Side-chain swaps in a minibinder against a Bordetella pentapeptide repeat protein

Target, a pentapeptide repeat-containing protein from Bordetella genomosp. 10 (possibly one domain): MVTPMREDTVIKSVSIPTIAGVRRPRVAFPTGIFYEADAIGCGLEILAAKGTKLVGLDLHDQDLASLELDGIRLQGASLVGANLAGARLRKATFKHCDLRGVTLTASDMHGAHFEDCDLTAANLPDDAETVAEFVRCNIDGVSEHASQVQ

Starting binder, 65 residues: QIKGPLYIYDPKSGKIYALPIDLSLSPEEKLDKVEEFIRKNIGVDFESLDSQSKLSFASALARIR

Co-folded model of the target and the binder:
Amino acid sequence: MVTPMREDTVIKSVSIPTIAGVRRPRVAFPTGIFYEADAIGCGLEILAAKGTKLVGLDLHDQDLASLELDGIRLQGASLVGANLAGARLRKATFKHCDLRGVTLTASDMHGAHFEDCDLTAANLPDDAETVAEFVRCNIDGVSEHASQVQ
Amino acid sequence: QIKGPLYIYDPKSGKIYALPIDLSLSPEEKLDKVEEFIRKNIGVDFESLDSQSKLSFASALARIR
């Protein structure tokens, strides 16, 4: 095992390929094997736990089911078609998010706040409008929907 | 227990840095170590990164747990 140098810059000539259609940088491990950053859900859990405000993320069609996302702060994110079934979203905030067709069935949204979001055709948990707040959200076509005005 | 280092590629300089991660740290503490490292060694403030870059670092930490 190679011990990394602290406080010093170590130059290692390693080519890190760009994969077409992947917008995230790849992370190289000590053997030179490159891995896709396919642990987005776990990364989101870390950032949620830190209370980091996340702006402009593209999470469309992502499988985020059952993740521990209490307190997550998303602004301007695309979650179109994303799967958040069973996720923990207590006190989460979603502002100006595109949530069209998102699946939130069986999620825990106690204290969550959705503001200026497009929830067209979303699948919400039965208790959504009693446990979460929806302000100026588009709810057209919501299944088991929260009854929100505009 | 320390596991294989997190490699951080800086496209501006073309350098690759190796940061050992103490796996006994909480997820937040692991990220704090990344923040400290990139500030000291690359001169970059983690808070100034766009959210996609922040997610990339956090996601990489999840893979070395």

The target site comprises a loop from Gly21 to Thr31, Tyr35 and Glu36, a helical stretch from Ala39 to Lys50, and a loop from Thr52 to Leu57. All structures and binding effects here, however plausible, are computed and not measured. Each variant is built on and compared with the reference, the best design so far, and its swaps are dropped unless it becomes the new reference. The first reference is the starting binder, which has no reliable modelled placement on the target.

1. Predicted binding strength for Y7F+L19M seems lower than for the reference. The swaps remove a hydroxyl from the binder's first strand and put a more flexible side chain on its second. Neither design docks convincingly, so contacts cannot explain the difference.

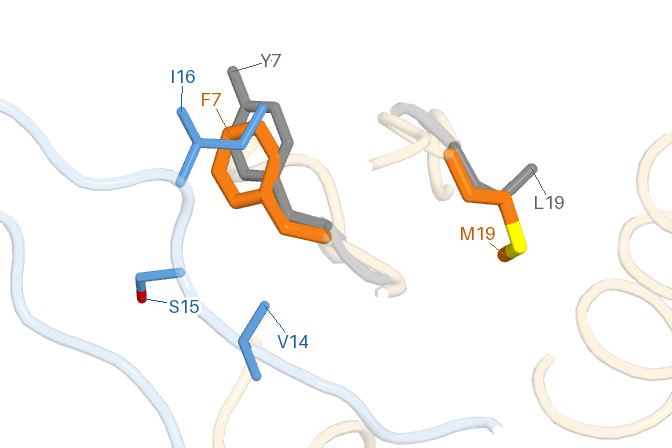
Y7F+L19M near target Val14, Ser15 and Ile16, with old side chains gray, new ones orange and target residues blue. Dashes in these pictures mark polar contacts in a single prediction; a bond that most other predictions lack is treated as absent in the text.

2. The modelled interface of Y7E+Y9K is likely far better than that of the reference. A defined pose appears, with binder Glu7 forming salt bridges to target Arg24 and Arg26 and backbone hydrogen bonds to Pro25 and Val27. Binder Lys9 adds a backbone bond to target Val27 and rests against Ala28. Complementary charge probably helps align the strand along this loop. The variant becomes the reference.

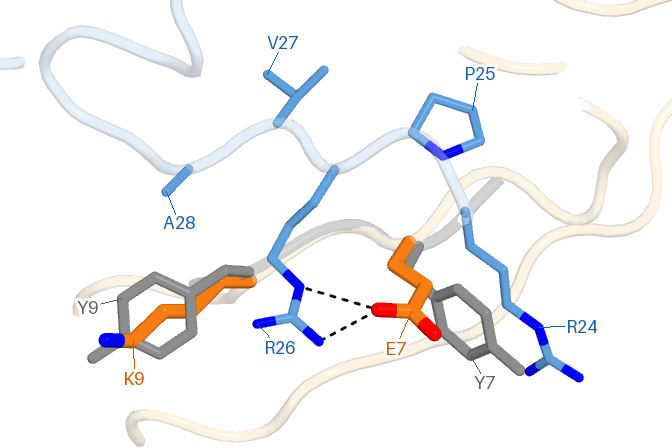
Y7E+Y9K with target residues Arg24 to Ala28.

3. Following E35D+Q52Y+S59W, predicted affinity is roughly maintained. Binder Asp35 loses a marginal contact with target Lys50, while binder Tyr52 keeps touching target Leu57 and bonds to the Asp58 backbone. At binder position 59, tryptophan gives up serine's hydrogen bond to target Ala39 but lies against both Ala39 and Val27. Gains and losses may cancel in the shifted pose.

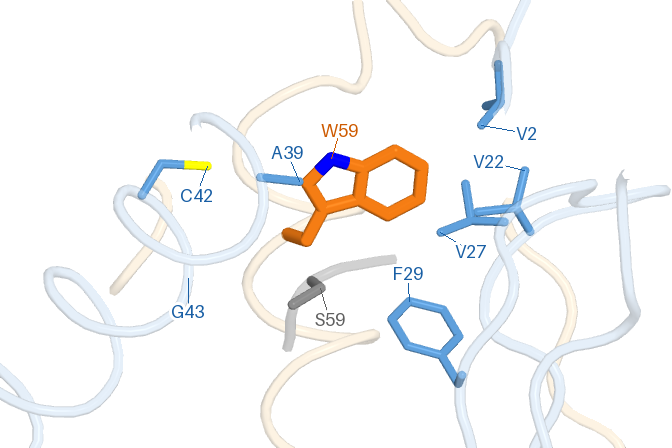
S59W with target Val27, Phe29, Ala39 and Gly43.

4. Owing to L55H+A58G, the complex is predicted to weaken greatly. In the reference, these second-helix residues together cover target Gly43, Leu44, Ile46, Leu47 and Leu57, and the variant has no dependable pose. Polar histidine probably suits this nonpolar patch poorly, and glycine both removes a methyl group and tends to loosen helices.

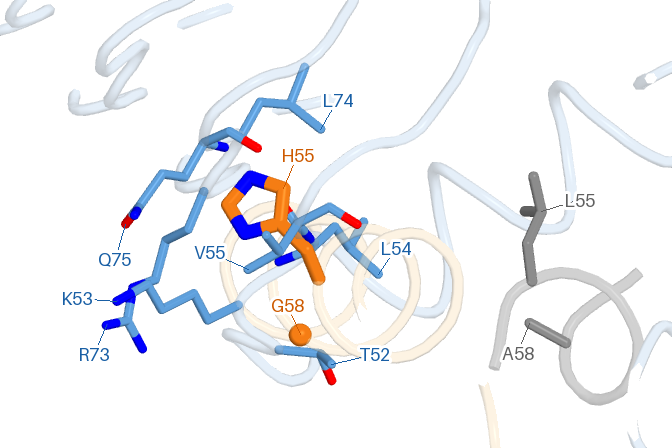
L55H+A58G near target Thr52, Lys53, Leu54 and Val55.

5. Variant I2Y gives approximate parity in predicted affinity. Binder Ile2 lies against target Arg24 and Pro25, whereas tyrosine finds no lasting partner. This terminal contact therefore seems dispensable.

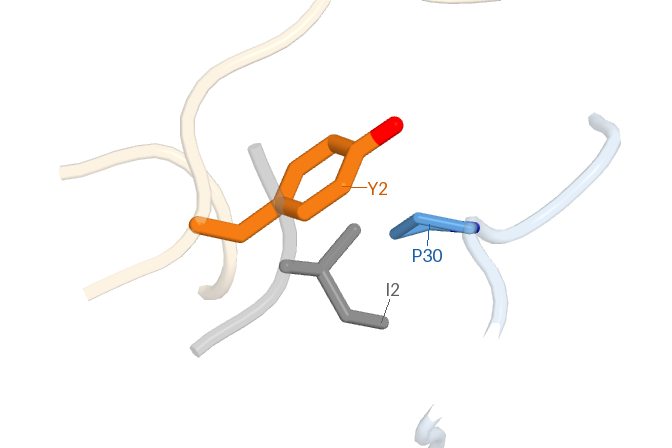
I2Y near target Pro30.

6. One would expect P11L+K12W+S59L to bind more weakly than the reference. Binder Leu11 moves from proline's partner, target Phe29, to Arg26, Val27 and Ala28, and the previously idle position 12 reaches target Pro25 and Arg26. Binder Leu59 covers target Ala39, Ile40 and Gly43. However, binder residues 2, 5 and 6 lose their hold on target Arg24 and Pro25, so the new contacts may come at the cost of strand alignment.

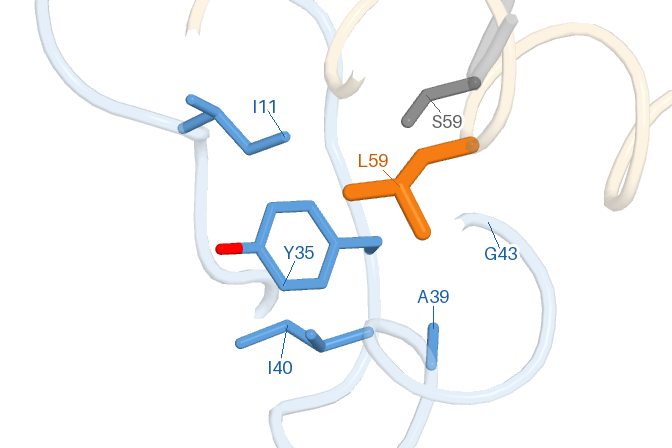
S59L with target Tyr35, Ala39, Ile40 and Gly43.

7. Predicted binding strength for L6Q+E28D seems far lower than for the reference. Binder Leu6 had rested on target Pro25, and binder Glu28, in the first helix, on target Ala49 and Lys50. No convincing pose remains. Both swaps reduce nonpolar surface, a plausible cause that cannot be assigned to either alone.

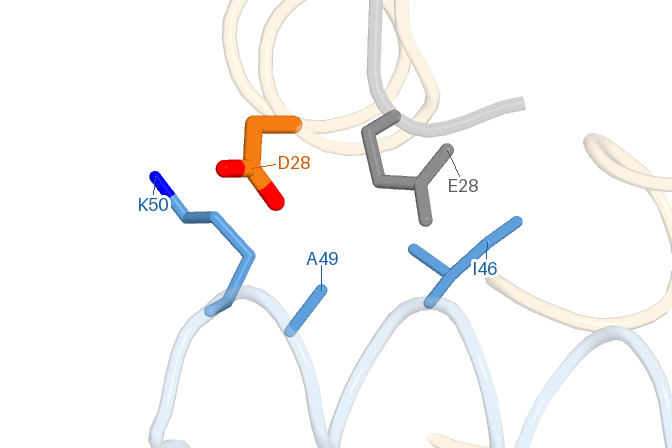
E28D with target Ile46, Ala49 and Lys50.

8. The modelled interface of Q1I+I8A+A62G is likely far worse than that of the reference. Binder position 1 has no stable contact either way, Ala8 loses isoleucine's light touch on target Val27, and Gly62 only grazes target Cys42 and Ile46, where alanine sat against Cys42. Contacts with target Arg24 and Pro25 also slip. Trimming two side chains may undermine both packing and the binder's fold.

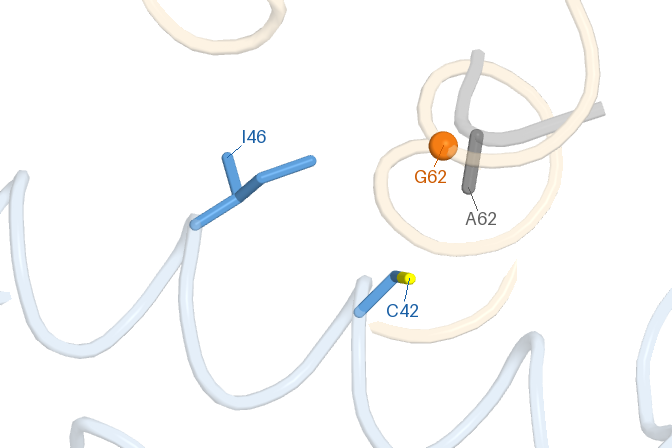
A62G with target Cys42 and Ile46.

9. Following L6I+R63K, predicted affinity decreases. Binder Lys63 keeps arginine's contact with target Ala39 and gains a salt bridge to Glu36. Binder Ile6, however, loses leucine's contact with target Pro25, and the backbone bond from binder Lys9 to target Val27 disappears. Disturbing the strand may outweigh the added charge pair.

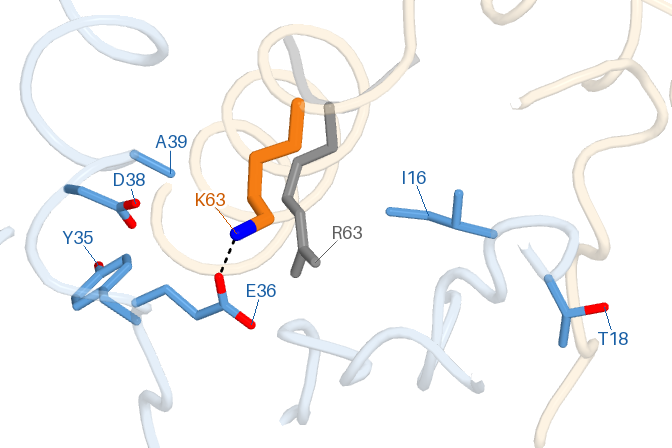
R63K with target Tyr35, Glu36 and Ala39.

10. Owing to E7Y+I42L+Q52R, the complex is predicted to weaken. Binder Tyr7 turns to target Ile16, forfeiting both arginine salt bridges and both backbone bonds. Binder Leu42 no longer reaches target Phe29, and binder Arg52 only brushes target Leu57. The lost glutamate network is the most evident cost, although it is not isolated.

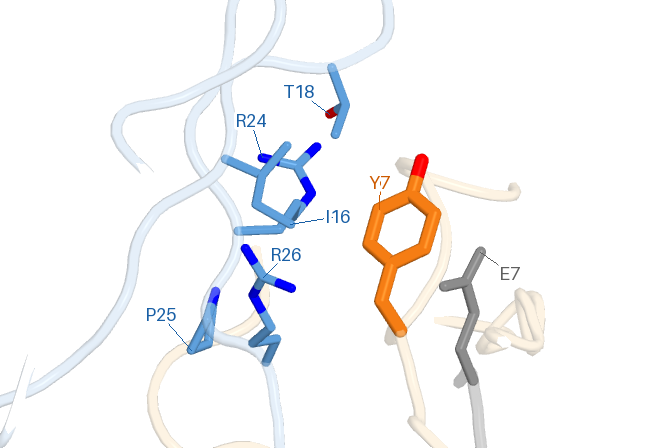
E7Y with target Ile16, Arg24, Pro25 and Arg26.

11. Variant E35L+S59W gives a large predicted affinity loss. It removes the binder's acid near target Lys50 and the serine bonded to target Ala39, and no reliable pose results. Because variant 3 tolerates Trp59 alongside Asp35, losing the charge at position 35 is a reasonable suspect, though that variant also carries Q52Y.

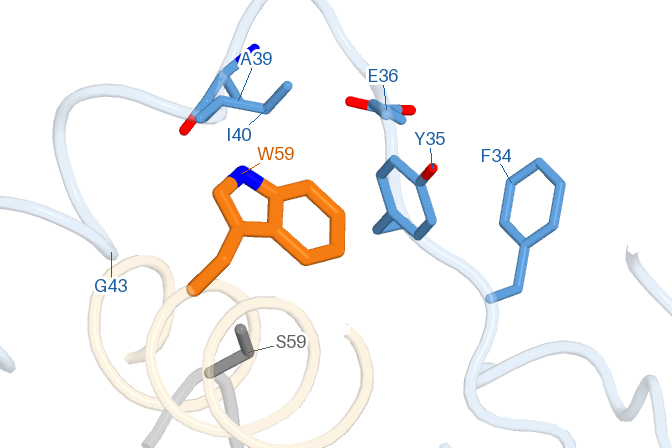
S59W with target Tyr35, Ala39, Ile40 and Gly43.

12. One would expect F46G+K54N+R63K to bind far more weakly than the reference. Binder Phe46, Lys54 and Arg63 had touched target Leu47 (lightly), Leu54 and Ala39, respectively, and the variant cannot be placed with confidence. Lys63 permits a pose in variant 9, which casts suspicion on the lost aromatic ring or the shortened side chain at position 54.

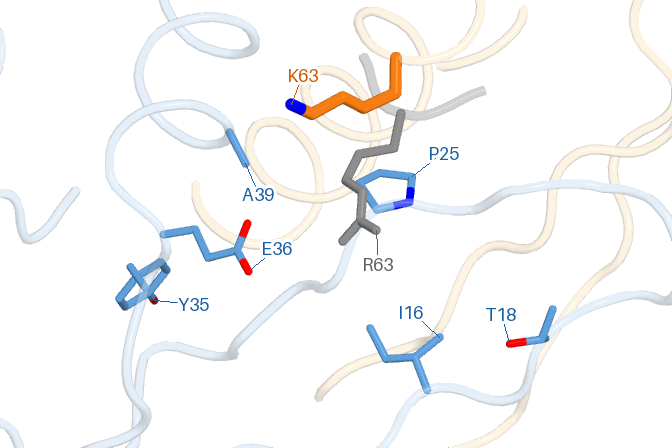
R63K with target Tyr35, Glu36 and Ala39.

13. Predicted binding strength for K9Y seems lower than for the reference. Binder Tyr9 keeps the backbone bond to target Val27, adds one to Phe29, and packs against Ile16 instead of Ala28. These contacts do not explain the decline. Still, this single reversal shows that Lys9 contributes to the predicted gain in variant 2, and that Glu7 supports a pose without it.

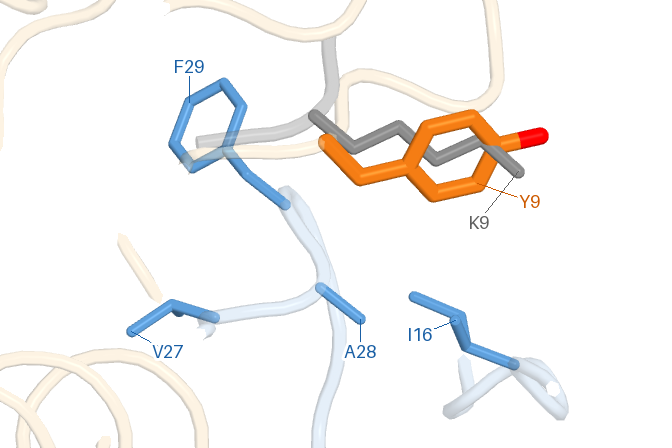
K9Y with target Ile16, Val27, Ala28 and Phe29.

14. The modelled interface of E7M+K54R+S59D is likely far worse than that of the reference. No dependable pose survives. Methionine cannot form salt bridges with target Arg24 and Arg26, and aspartate brings a charge to the position facing target Ala39. Either could be costly, as could altering the binder lysine that lay on target Leu54.

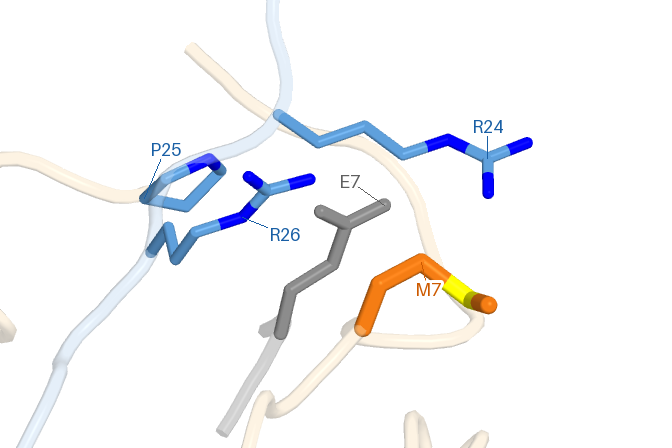
E7M with target Arg24, Pro25 and Arg26.

15. Following P5I+S56A+S59I, predicted affinity increases. Binder Ile59 trades serine's hydrogen bond for packing against target Tyr35, Ala39 and Ile40. Binder Ala56 gives up a bond to target Thr31 and lightly meets Val27 and Phe29, while binder position 5 moves from target Arg24 to Met5. A more nonpolar helix face plausibly helps, although Leu59 and Trp59 bring no gain in their earlier combinations. The variant becomes the reference.

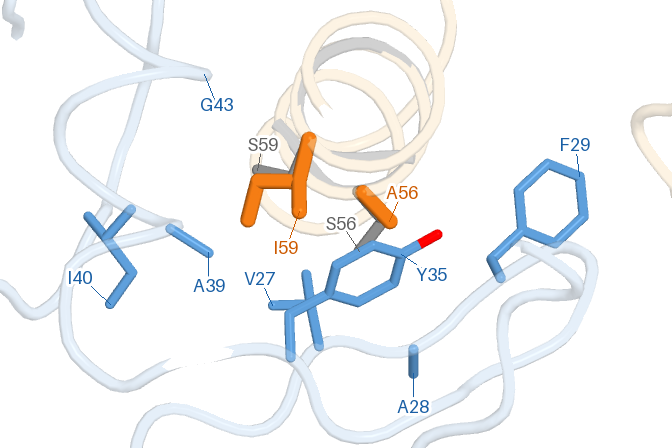
S59I and S56A with target Val27, Phe29, Tyr35, Ala39 and Ile40.

16. With A18N, the predicted complex stays about as strong as before. Neither side chain at this second-strand position makes lasting contact with the target, which probably explains the tolerance.

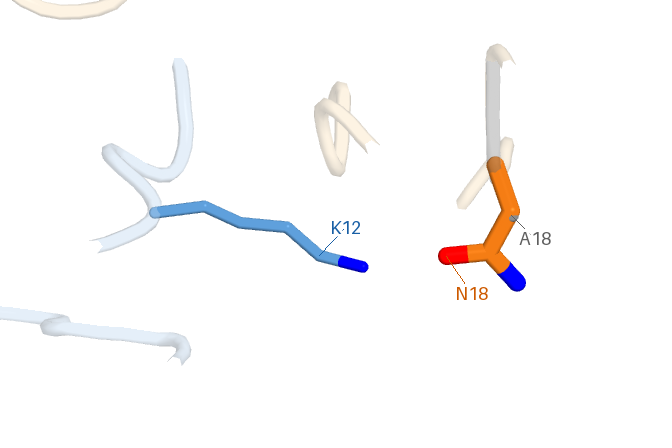
A18N near target Lys12.

17. Variant E28V gives a predicted affinity gain. Binder Glu28 lies against target Lys50 without a salt bridge, whereas valine packs on both Ala49 and Lys50, suggesting that nonpolar surface matters more here than charge. As the pose adjusts, binder Leu6 regains target Pro25, and binder Glu7 bonds to target Arg24 and the Pro25 backbone, although binder Ile59 leaves target Ile40. The variant becomes the reference.

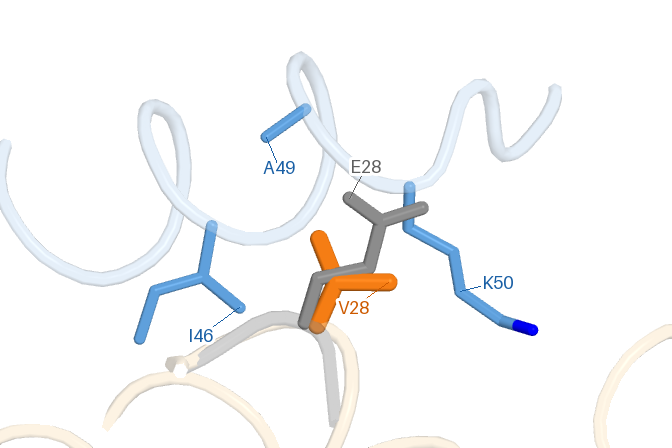
E28V with target Ile46, Ala49 and Lys50.

The best design carries P5I+Y7E+Y9K+E28V+S56A+S59I, has a confidently modelled interface and is predicted to bind far better than the starting binder.

Final binder: QIKGILEIKDPKSGKIYALPIDLSLSPVEKLDKVEEFIRKNIGVDFESLDSQSKLAFAIALARIR

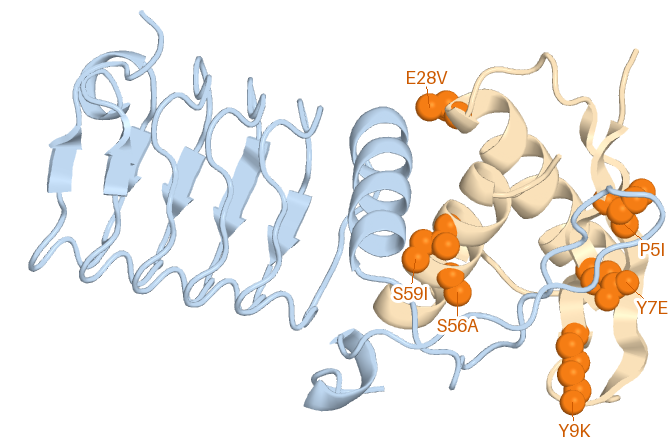
The final complex, with the target pale blue, the binder pale orange and side chains that differ from the start as orange spheres.

The predictions favor a binder strand paired with the target loop at Pro25 and Val27, with Leu6 against Pro25, a glutamate at position 7 for Arg24 and Arg26, and lysine over tyrosine at position 9. They also favor a nonpolar face on the binder's second helix, with Leu55 and Ala58 on the target patch around Gly43 and Leu47, and Ala56 and Ile59 toward target Tyr35. On the binder's first helix, Val28 packs against target Ala49 and Lys50, while Asp32 and Glu35 pair with the Lys50 charge. Binder positions 2 and 18 appear permissive. The changes to avoid, mostly inferred from combined swaps, are removing the acid at binder position 7 or 35, replacing Leu6, putting histidine at 55 or aspartate at 59, and introducing glycine at 46, 58 or 62.